The target is a DUF402 domain-containing protein from Actinomycetes, and the sequence here may cover just one of its domains.

Target sequence: MPGEQPRFEPGTPVRGQYSKWGGARHHGADLVYLGADEHGDWLGDPVGNQWSGGPKSFESVSDNVLLVPPDRGSTAMFYSAHPEQAFELYCDITTVPVWDGTHVTAVDLDLDVIRRFDGSWFVDDEDEFAEHRVSYGYPVEVVAAAEAECARVADEIRSGATRLAMETAEPWFAAFRRLRRV

The binder is a 125-residue nanobody, numbered sequentially along its chain rather than by an antibody scheme.

Starting sequence: QVQLVESGGGLVQTGGSLRLSCAASGRTSSIKVVGWFRQAPGKEREFVSSIGWKVDFTFYANSVKGRFTISRDNAKNTVYLQMNSLKAEDTAVYYCAATDNYRGRSSSENFYDYWGQGTQVTVSS

The predicted pose of the binder on its target:
């Protein structure tokens, strides 16, 4: 099935790169391929990993796993608990991610859906989206797709859908830990 | 952009309390996290506490846990630092800082984009 066939051996380096509409670079990082399931490809983001290329650089405060779906306009980062980590799930609304060899890219479309460790959630950066759809000139169909995916992701979080449950990510956290043993 | 103005500093005896305020103005809708830092004479600036603007997130340096409480009033665009059981080692200039990003280490100075001018807190024995 699409998304269930692994692209690479576990441990393969993968470059993850977001961009802005029009091709400007946004943040990106070196990630570790973990494998695939019915939800898509899973990548490891190690504690201390540097994300750069956007307006600001930042480092990962915890070990994290990123879900890259084969046919959705979003990505989902699952975070392990850490005192400085404010939320457990951060979904970026994007164009459908595209693979080119060991590089995966997506255009960031501003909207985010964020879940805290207590299960509460919210949509973020709606005003930025409203601004950028005009200033960057998002086509009508891109705007519609971003809004639809944002609503779909929010509904999945609200309803407790398996795709975005921490239980679904847990085997991938375990796989990531195993790769770094010894 | 965002401007931050701290207030509420002053002289207090050991064991006393102060409440600091950090008033934000400008494009305050973009603020994601606000932090407090402090710098004693001759020392590096150090993290005190951070709070999420839209998320119910707080984080404290170990040296202030249980004594300091960070809070916010979004209607007033203000963050507070309630400092209780003050000690001589709490003497410092206290700075408010803000960022428009959730990602990264909120205890790191590099996480923050906007900084206030600071307010002096002096704890006398």
């Amino acid at each position: 099935m699409p998304g269930e066939q692994p692209r690479f051996e576990p441990g393969t380096p993968v470059r993850g790169q977001y961009s802005k509409w029009g091709g400007a670079r946004h943040h990106g990082a070196d990630l570790v391929y973990l494998g695939a399931d019915e939800h898509g490809d899973w990548l490891g983001d190690p504690v201390g990993n540097q994300w750069s290329g956007g307006p600001k650089s930042f480092e990962s405060v915890s070990d994290n796993v990123l879900l890259v779906p084969p046919d959705r306009g979003s990505t989902a980062m699952f975070y392990s608990a850490h005192p400085e980590q404010a939320f457990e799930l951060y979904c970026d609304i994007t164009t459908v991610p595209v693979w080119d060899g060991t590089h995966v890219t997506a255009v960031d479309l501003d909207l985010d859906v964020i879940r805290r460790f207590d299960g509460s959630w919210f949509v973020d950066d709606e005003d930025e989206f409203a601004e950028h759809r005009v200033s960057y000139g998002y086509p009508v169909e891109v705007v519609a797709a971003a809004e639809a995916e944002c609503a779909r992701v929010a509904d999945e979080i609200r309803s407790g859908a398996t795709r975005l449950a921490m239980e679904t990510a847990e085997p991938w956290f375990a796989a990531f830990r195993r790769l770094r043993r010894v | 952009q965002v401007q931050l103005v701290e207030s509420g500093g002053g002289l207090v005896q050991t064991g006393g309390s102060l409440r600091l305020s950090c008033a934000a103005s400008g494009r305050t809708s973009s603020i994601k996290v606000v932090g407090w830092f402090r710098q004693a004479p001759g020392k590096e600036r150090e993290f005190v506490s951070s709070i999420g603007w839209k998320v119910d997130f707080t984080f404290y340096a170990n040296s202030v846990k249980g004594r300091f409480t960070i809070s916010r009033d979004n209607a007033k665009n203000t963050v507070y630092l309630q400092m209780n059981s003050l000690k001589a080692e709490d003497t410092a200039v206290y700075y408010c800082a803000a960022t428009d990003n959730y990602r990264g280490r909120s205890s790191s100075e590099n996480f923050y984009d906007y900084w206030g001018q600071g307010t002096q807190v002096t704890v006398s024995s």

The site spans strand residues of the target such as F58, Y90, D92, R116, F122 and D124, loop residues including K56 and P83 to F87, and the helical D127, E128 and E131. All structures and binding outcomes here come from computation, not experiment. Each variant is built from and compared with the reference, the best design up to that point.

K54Q, F59M and Y102H together come out far behind in the prediction. In CDR2, binder K54 has a salt bridge to target D124 and a backbone hydrogen bond to target R116, and glutamine keeps neither. M59 loses target P83. In CDR3, H102 gains target Y90 and a hydrogen bond to D124 but leaves F122. The lost charge pair is a plausible cost, though the changes cannot be separated.

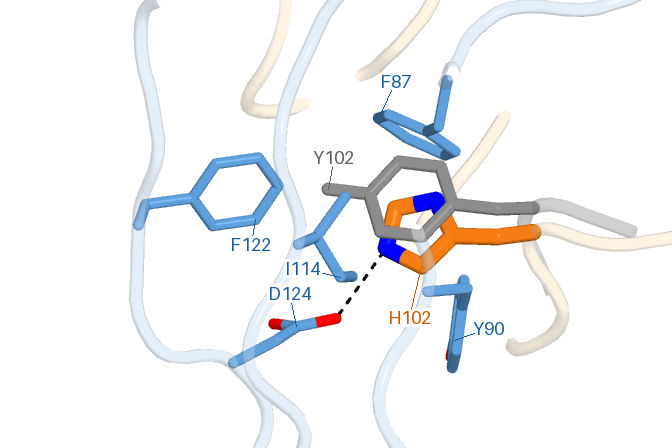
Binder Y102H beside target F87, Y90, I114, F122 and D124, with the old side chain gray, the new one orange and target residues blue. These views use one predicted model apiece and draw its polar contacts as dashes; some don't hold up in repeat predictions, and the text doesn't count them.

F59L with S106G is predicted to be neutral. Leucine still rests against target E84 but no longer P83, and binder position 106 only grazes E84 either way. Neither the ring nor the hydroxyl seems essential.

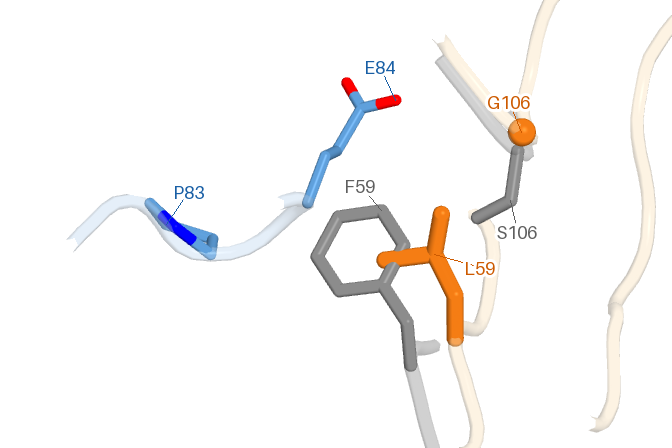
Binder F59L and S106G near target P83 and E84.

The combination of F57I, F59W and S106N is expected to hurt. Binder I57 keeps target A86 but loses E84, while the bulkier W59 only skims P83 and E84. N106 stays peripheral, and binder K54 loses its backbone bond to target R116. CDR2 may sit less snugly against the target loop.

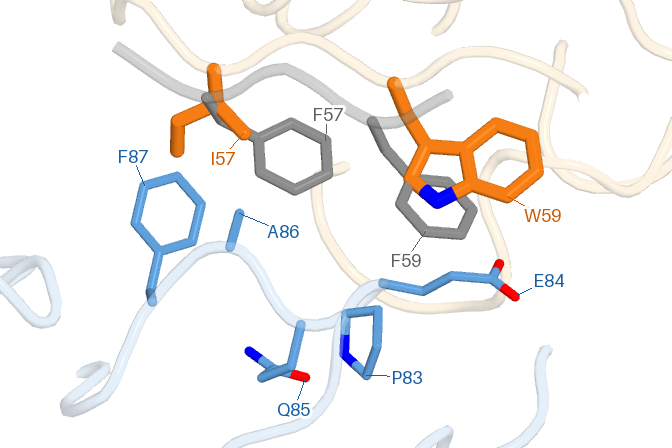
Binder F57I and F59W along the target loop from P83 to F87.

Y102K plus R103P is predicted to be strongly deleterious, and the model cannot place this variant reliably. In the reference, binder Y102 lies against target F87, I114 and F122. Binder R103 contacts target F58 and Y90, hydrogen-bonds to H27 and pairs with D92. Proline cannot supply that reach or charge and may also distort CDR3.

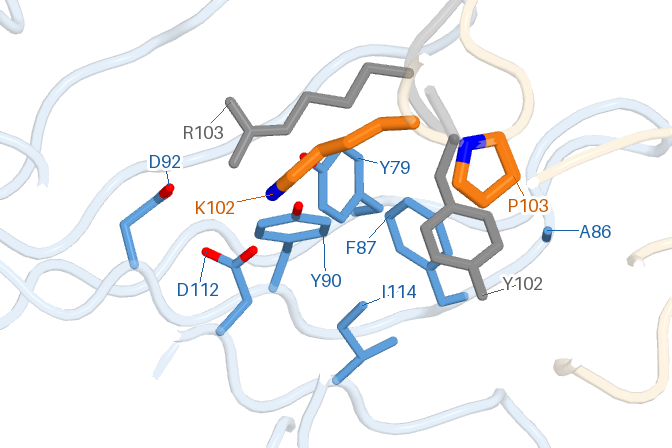
Binder Y102K and R103P, laid onto the reference pose, near target F87, Y90, D92 and I114.

K54R with D113E comes out ahead in the prediction. Binder R54 keeps the links to target R116 and D124 and adds contact with F122, as suits a flat guanidinium group that can lie against a ring. Binder R103 also picks up target F87. Since E113 gives up the aspartate's salt bridge to target K56, R54 is the likelier source of the gain. Both changes enter the reference.

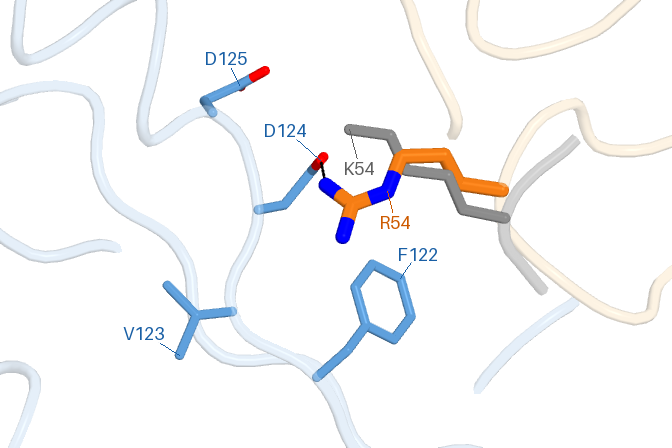
Binder K54R beside target F122, V123, D124 and D125.

Combining R54K, N101M and Y112D is expected to hurt badly, and no dependable binding pose emerges. Lysine at 54 is compatible with the starting complex, so suspicion falls on the CDR3 changes. Binder N101 and Y112 only brush target F58 and K56, respectively, so lost contacts do not explain the result.

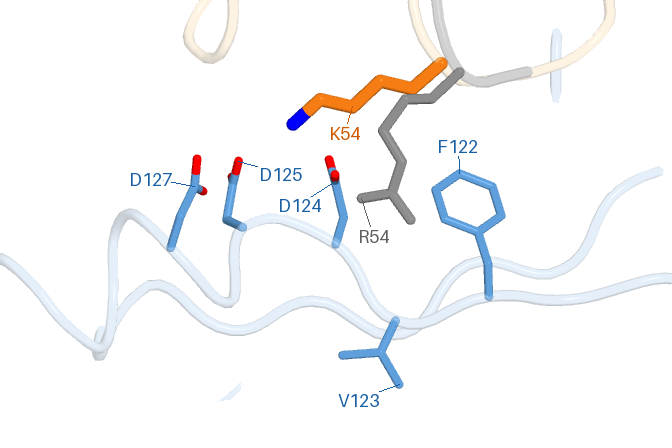
Binder R54K, laid onto the reference pose, near target F122, D124 and D125.

R54Y and F111N together come out behind in the prediction. Tyrosine loses the arginine's hold on target R116, F122 and D124, and N111 in CDR3 loses a backbone hydrogen bond to target K56. A new hydrogen bond from binder S106 to target E84 apparently does not compensate.

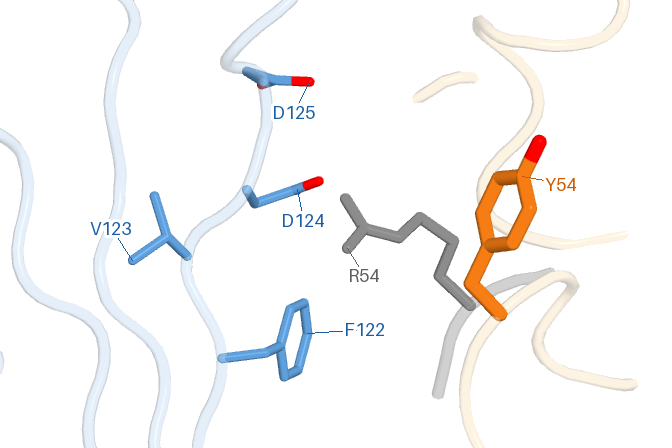
Binder R54Y beside target F122, V123, D124 and D125.

In CDR1, S29V with K32D is predicted to be highly deleterious. Binder position 29 remains at the fringe of target D127. Binder K32, however, forms salt bridges with target D124 and D125, and aspartate replaces them with a negative charge close to D124. Repulsion is the likely cause.

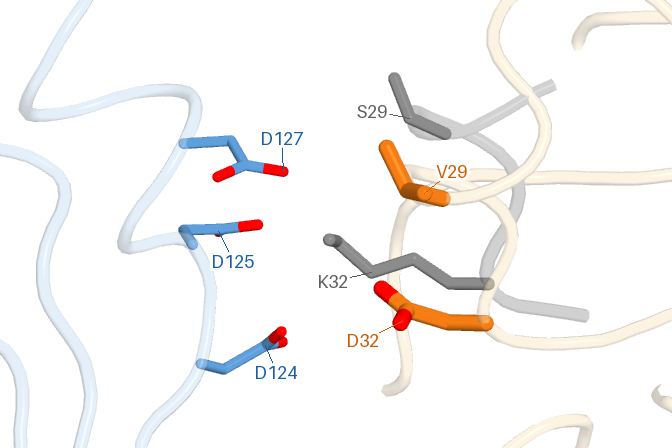
Binder K32D and S29V near target D124, D125 and D127.

R54S with R103K is expected to hurt. Binder S54 is short and uncharged, retaining only a glancing contact with target R116. K103 preserves the salt bridge to target D92 and the contacts with F58 and Y90, losing F87. More contact disappears at 54, although either change could contribute.

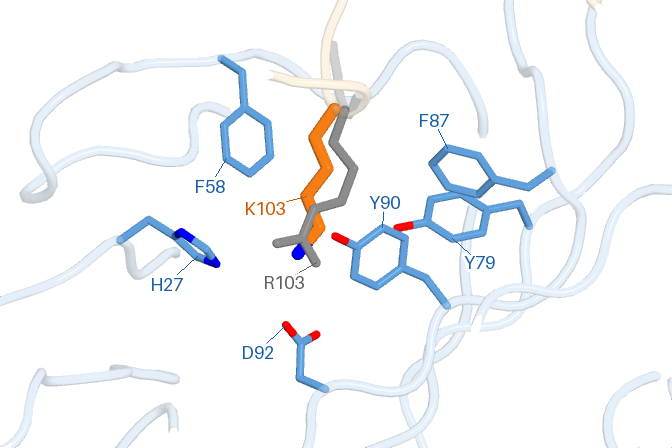
Binder R103K among target H27, F58, Y79, F87, Y90 and D92.

The variant with T99V and R103T comes out behind in the prediction. Binder position 99 has no persistent target contact before or after. T103 keeps target F58 but loses F87, Y90 and the D92 salt bridge, which suggests this pocket needs a long, positive side chain.

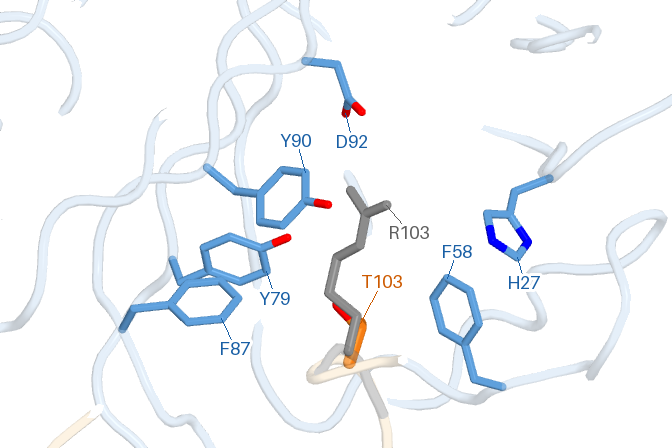
Binder R103T among target H27, F58, Y79, F87, Y90 and D92.

S30R, G52N and Y102R are together predicted to be beneficial. Where serine has no lasting contact, binder R30 forms salt bridges with target D127 and E131 and leans on E128. R102 keeps target F87, trades I114 for F122 and pairs with D124, while N52 only grazes A86. Binder V55 gains target F87 and a backbone bond to R116, and binder D100 pairs with target K56. Better charge matching probably helps, but no change is tested alone. All three enter the reference.

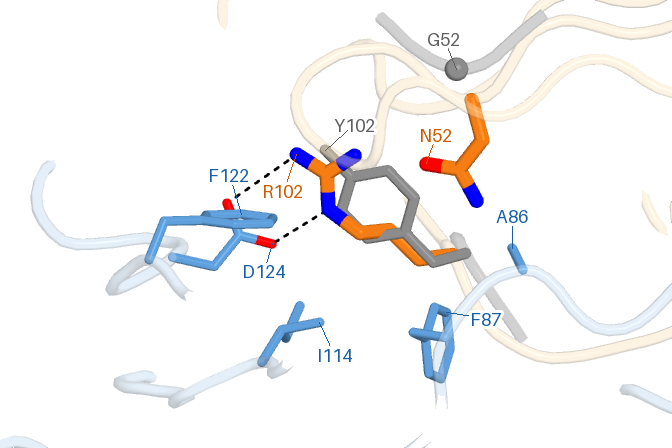
Binder Y102R and G52N near target A86, F87, I114, F122 and D124.

R54L with V55Q is predicted to be deleterious. Binder R54 links to target R116, F122, V123 and D124, and V55 nestles among A86, F87 and F122, but neither replacement holds a stable contact. Binder R103 also loses its hydrogen bond to target H27, and binder R105 its packing with target E84. Charge and nonpolar character may each be misplaced here.

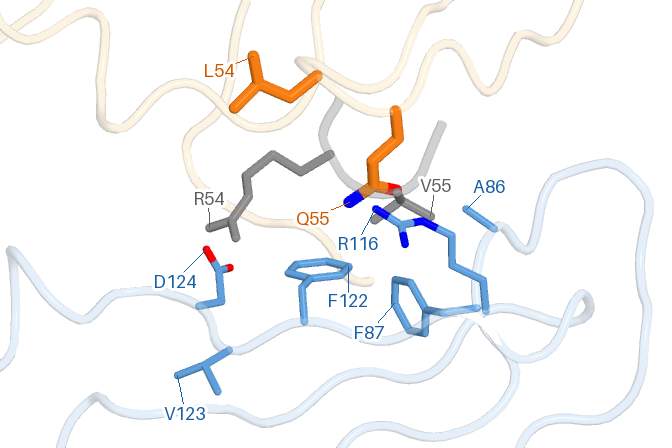
Binder R54L and V55Q near target A86, F87, R116, F122 and D124.

R27Y, V55D and G104Y come out well behind in the prediction, by a large margin. Binder Y27 reduces a salt bridge with target E131 to a hydrogen bond. D55 pairs with target R116 but leaves the nonpolar patch, and the backbone bonds from binder positions 54 and 55 to R116 vanish. Y104 reaches target W51 and F58, and binder S106 and F111 add contacts, yet these gains appear not to offset the losses.

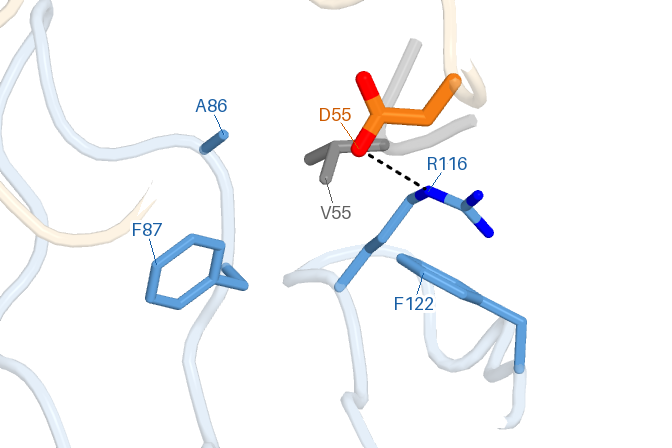
Binder V55D beside target A86, F87, R116 and F122.

R30A with R54K is expected to make little difference. Alanine drops the contacts with the target's acidic helix. Lysine keeps target R116 and F122 but loses the V123 hydrogen bond and D124 salt bridge. The contacts do not explain this tolerance, which suggests that neither arginine is indispensable in this reference.

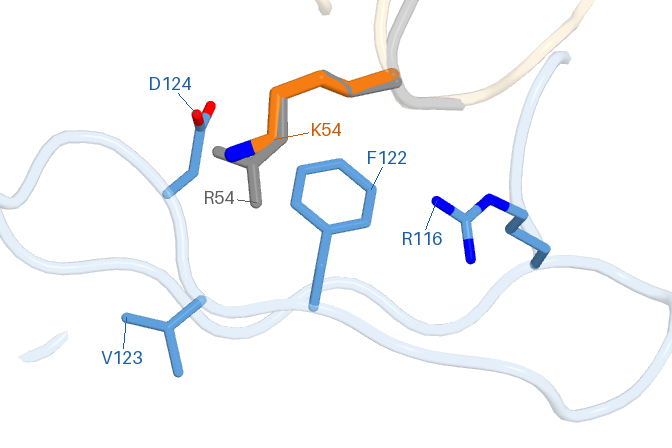
Binder R54K beside target R116, F122, V123 and D124.

S29G, F59I and N101F come out about level in the prediction. Binder position 29 stays marginal, and I59 keeps target E84 but not P83. F101 settles against target H27 and F58, and binder N110 and F111 gain backbone bonds to target K56. Losses may cancel this, as binder D100 gives up its salt bridge to target K56 and binder R105 its packing with target E59 and E84.

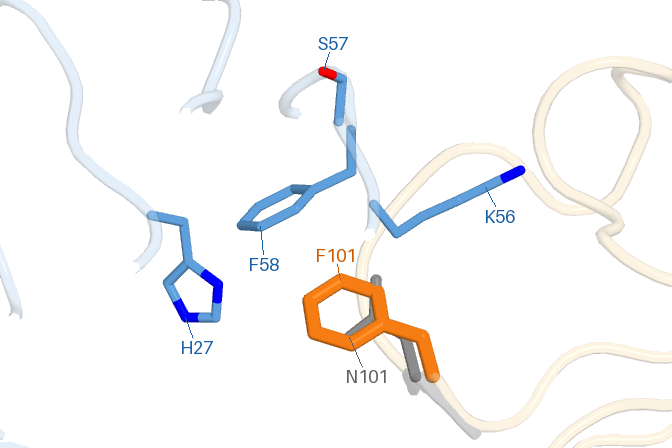
Binder N101F near target H27, K56, S57 and F58.

The best design carries S30R, G52N, K54R, Y102R and D113E. It comes out far ahead of the start in the prediction, with a confidently modelled interface.

Final sequence: QVQLVESGGGLVQTGGSLRLSCAASGRTSRIKVVGWFRQAPGKEREFVSSINWRVDFTFYANSVKGRFTISRDNAKNTVYLQMNSLKAEDTAVYYCAATDNRRGRSSSENFYEYWGQGTQVTVSS

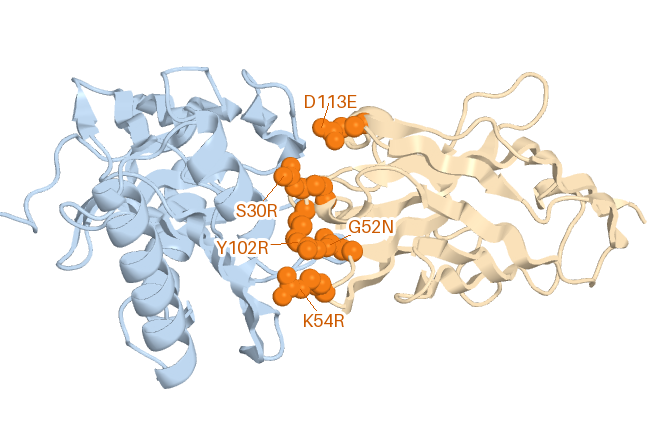
The final complex, with the target pale blue, the binder pale orange and side chains that differ from the start as orange spheres.

The predictions favor long, positive side chains facing this target's acidic, aromatic surface. That means arginine at binder 103 for target D92 and the surrounding rings, arginine at 102 and arginine or lysine at 54 for target F122 and D124, and lysine at 32 for target D125. Binder R27 and R30 meet the acidic helix, though R30 appears dispensable. Binder R105 and S107 hold target E84 but are never varied.

The favored design also has a small nonpolar residue at binder 55, against target A86, F87 and F122, and phenylalanines at 57 and 59 along the target loop, with leucine or isoleucine tolerated at 59. Its acidic contacts come from binder D56 and D100, opposite target R116 and K56. Judging from variants with several changes each, the things to avoid are negative charge at binder 32, polar residues at 55, uncharged residues at 54, and proline or a short side chain at 103.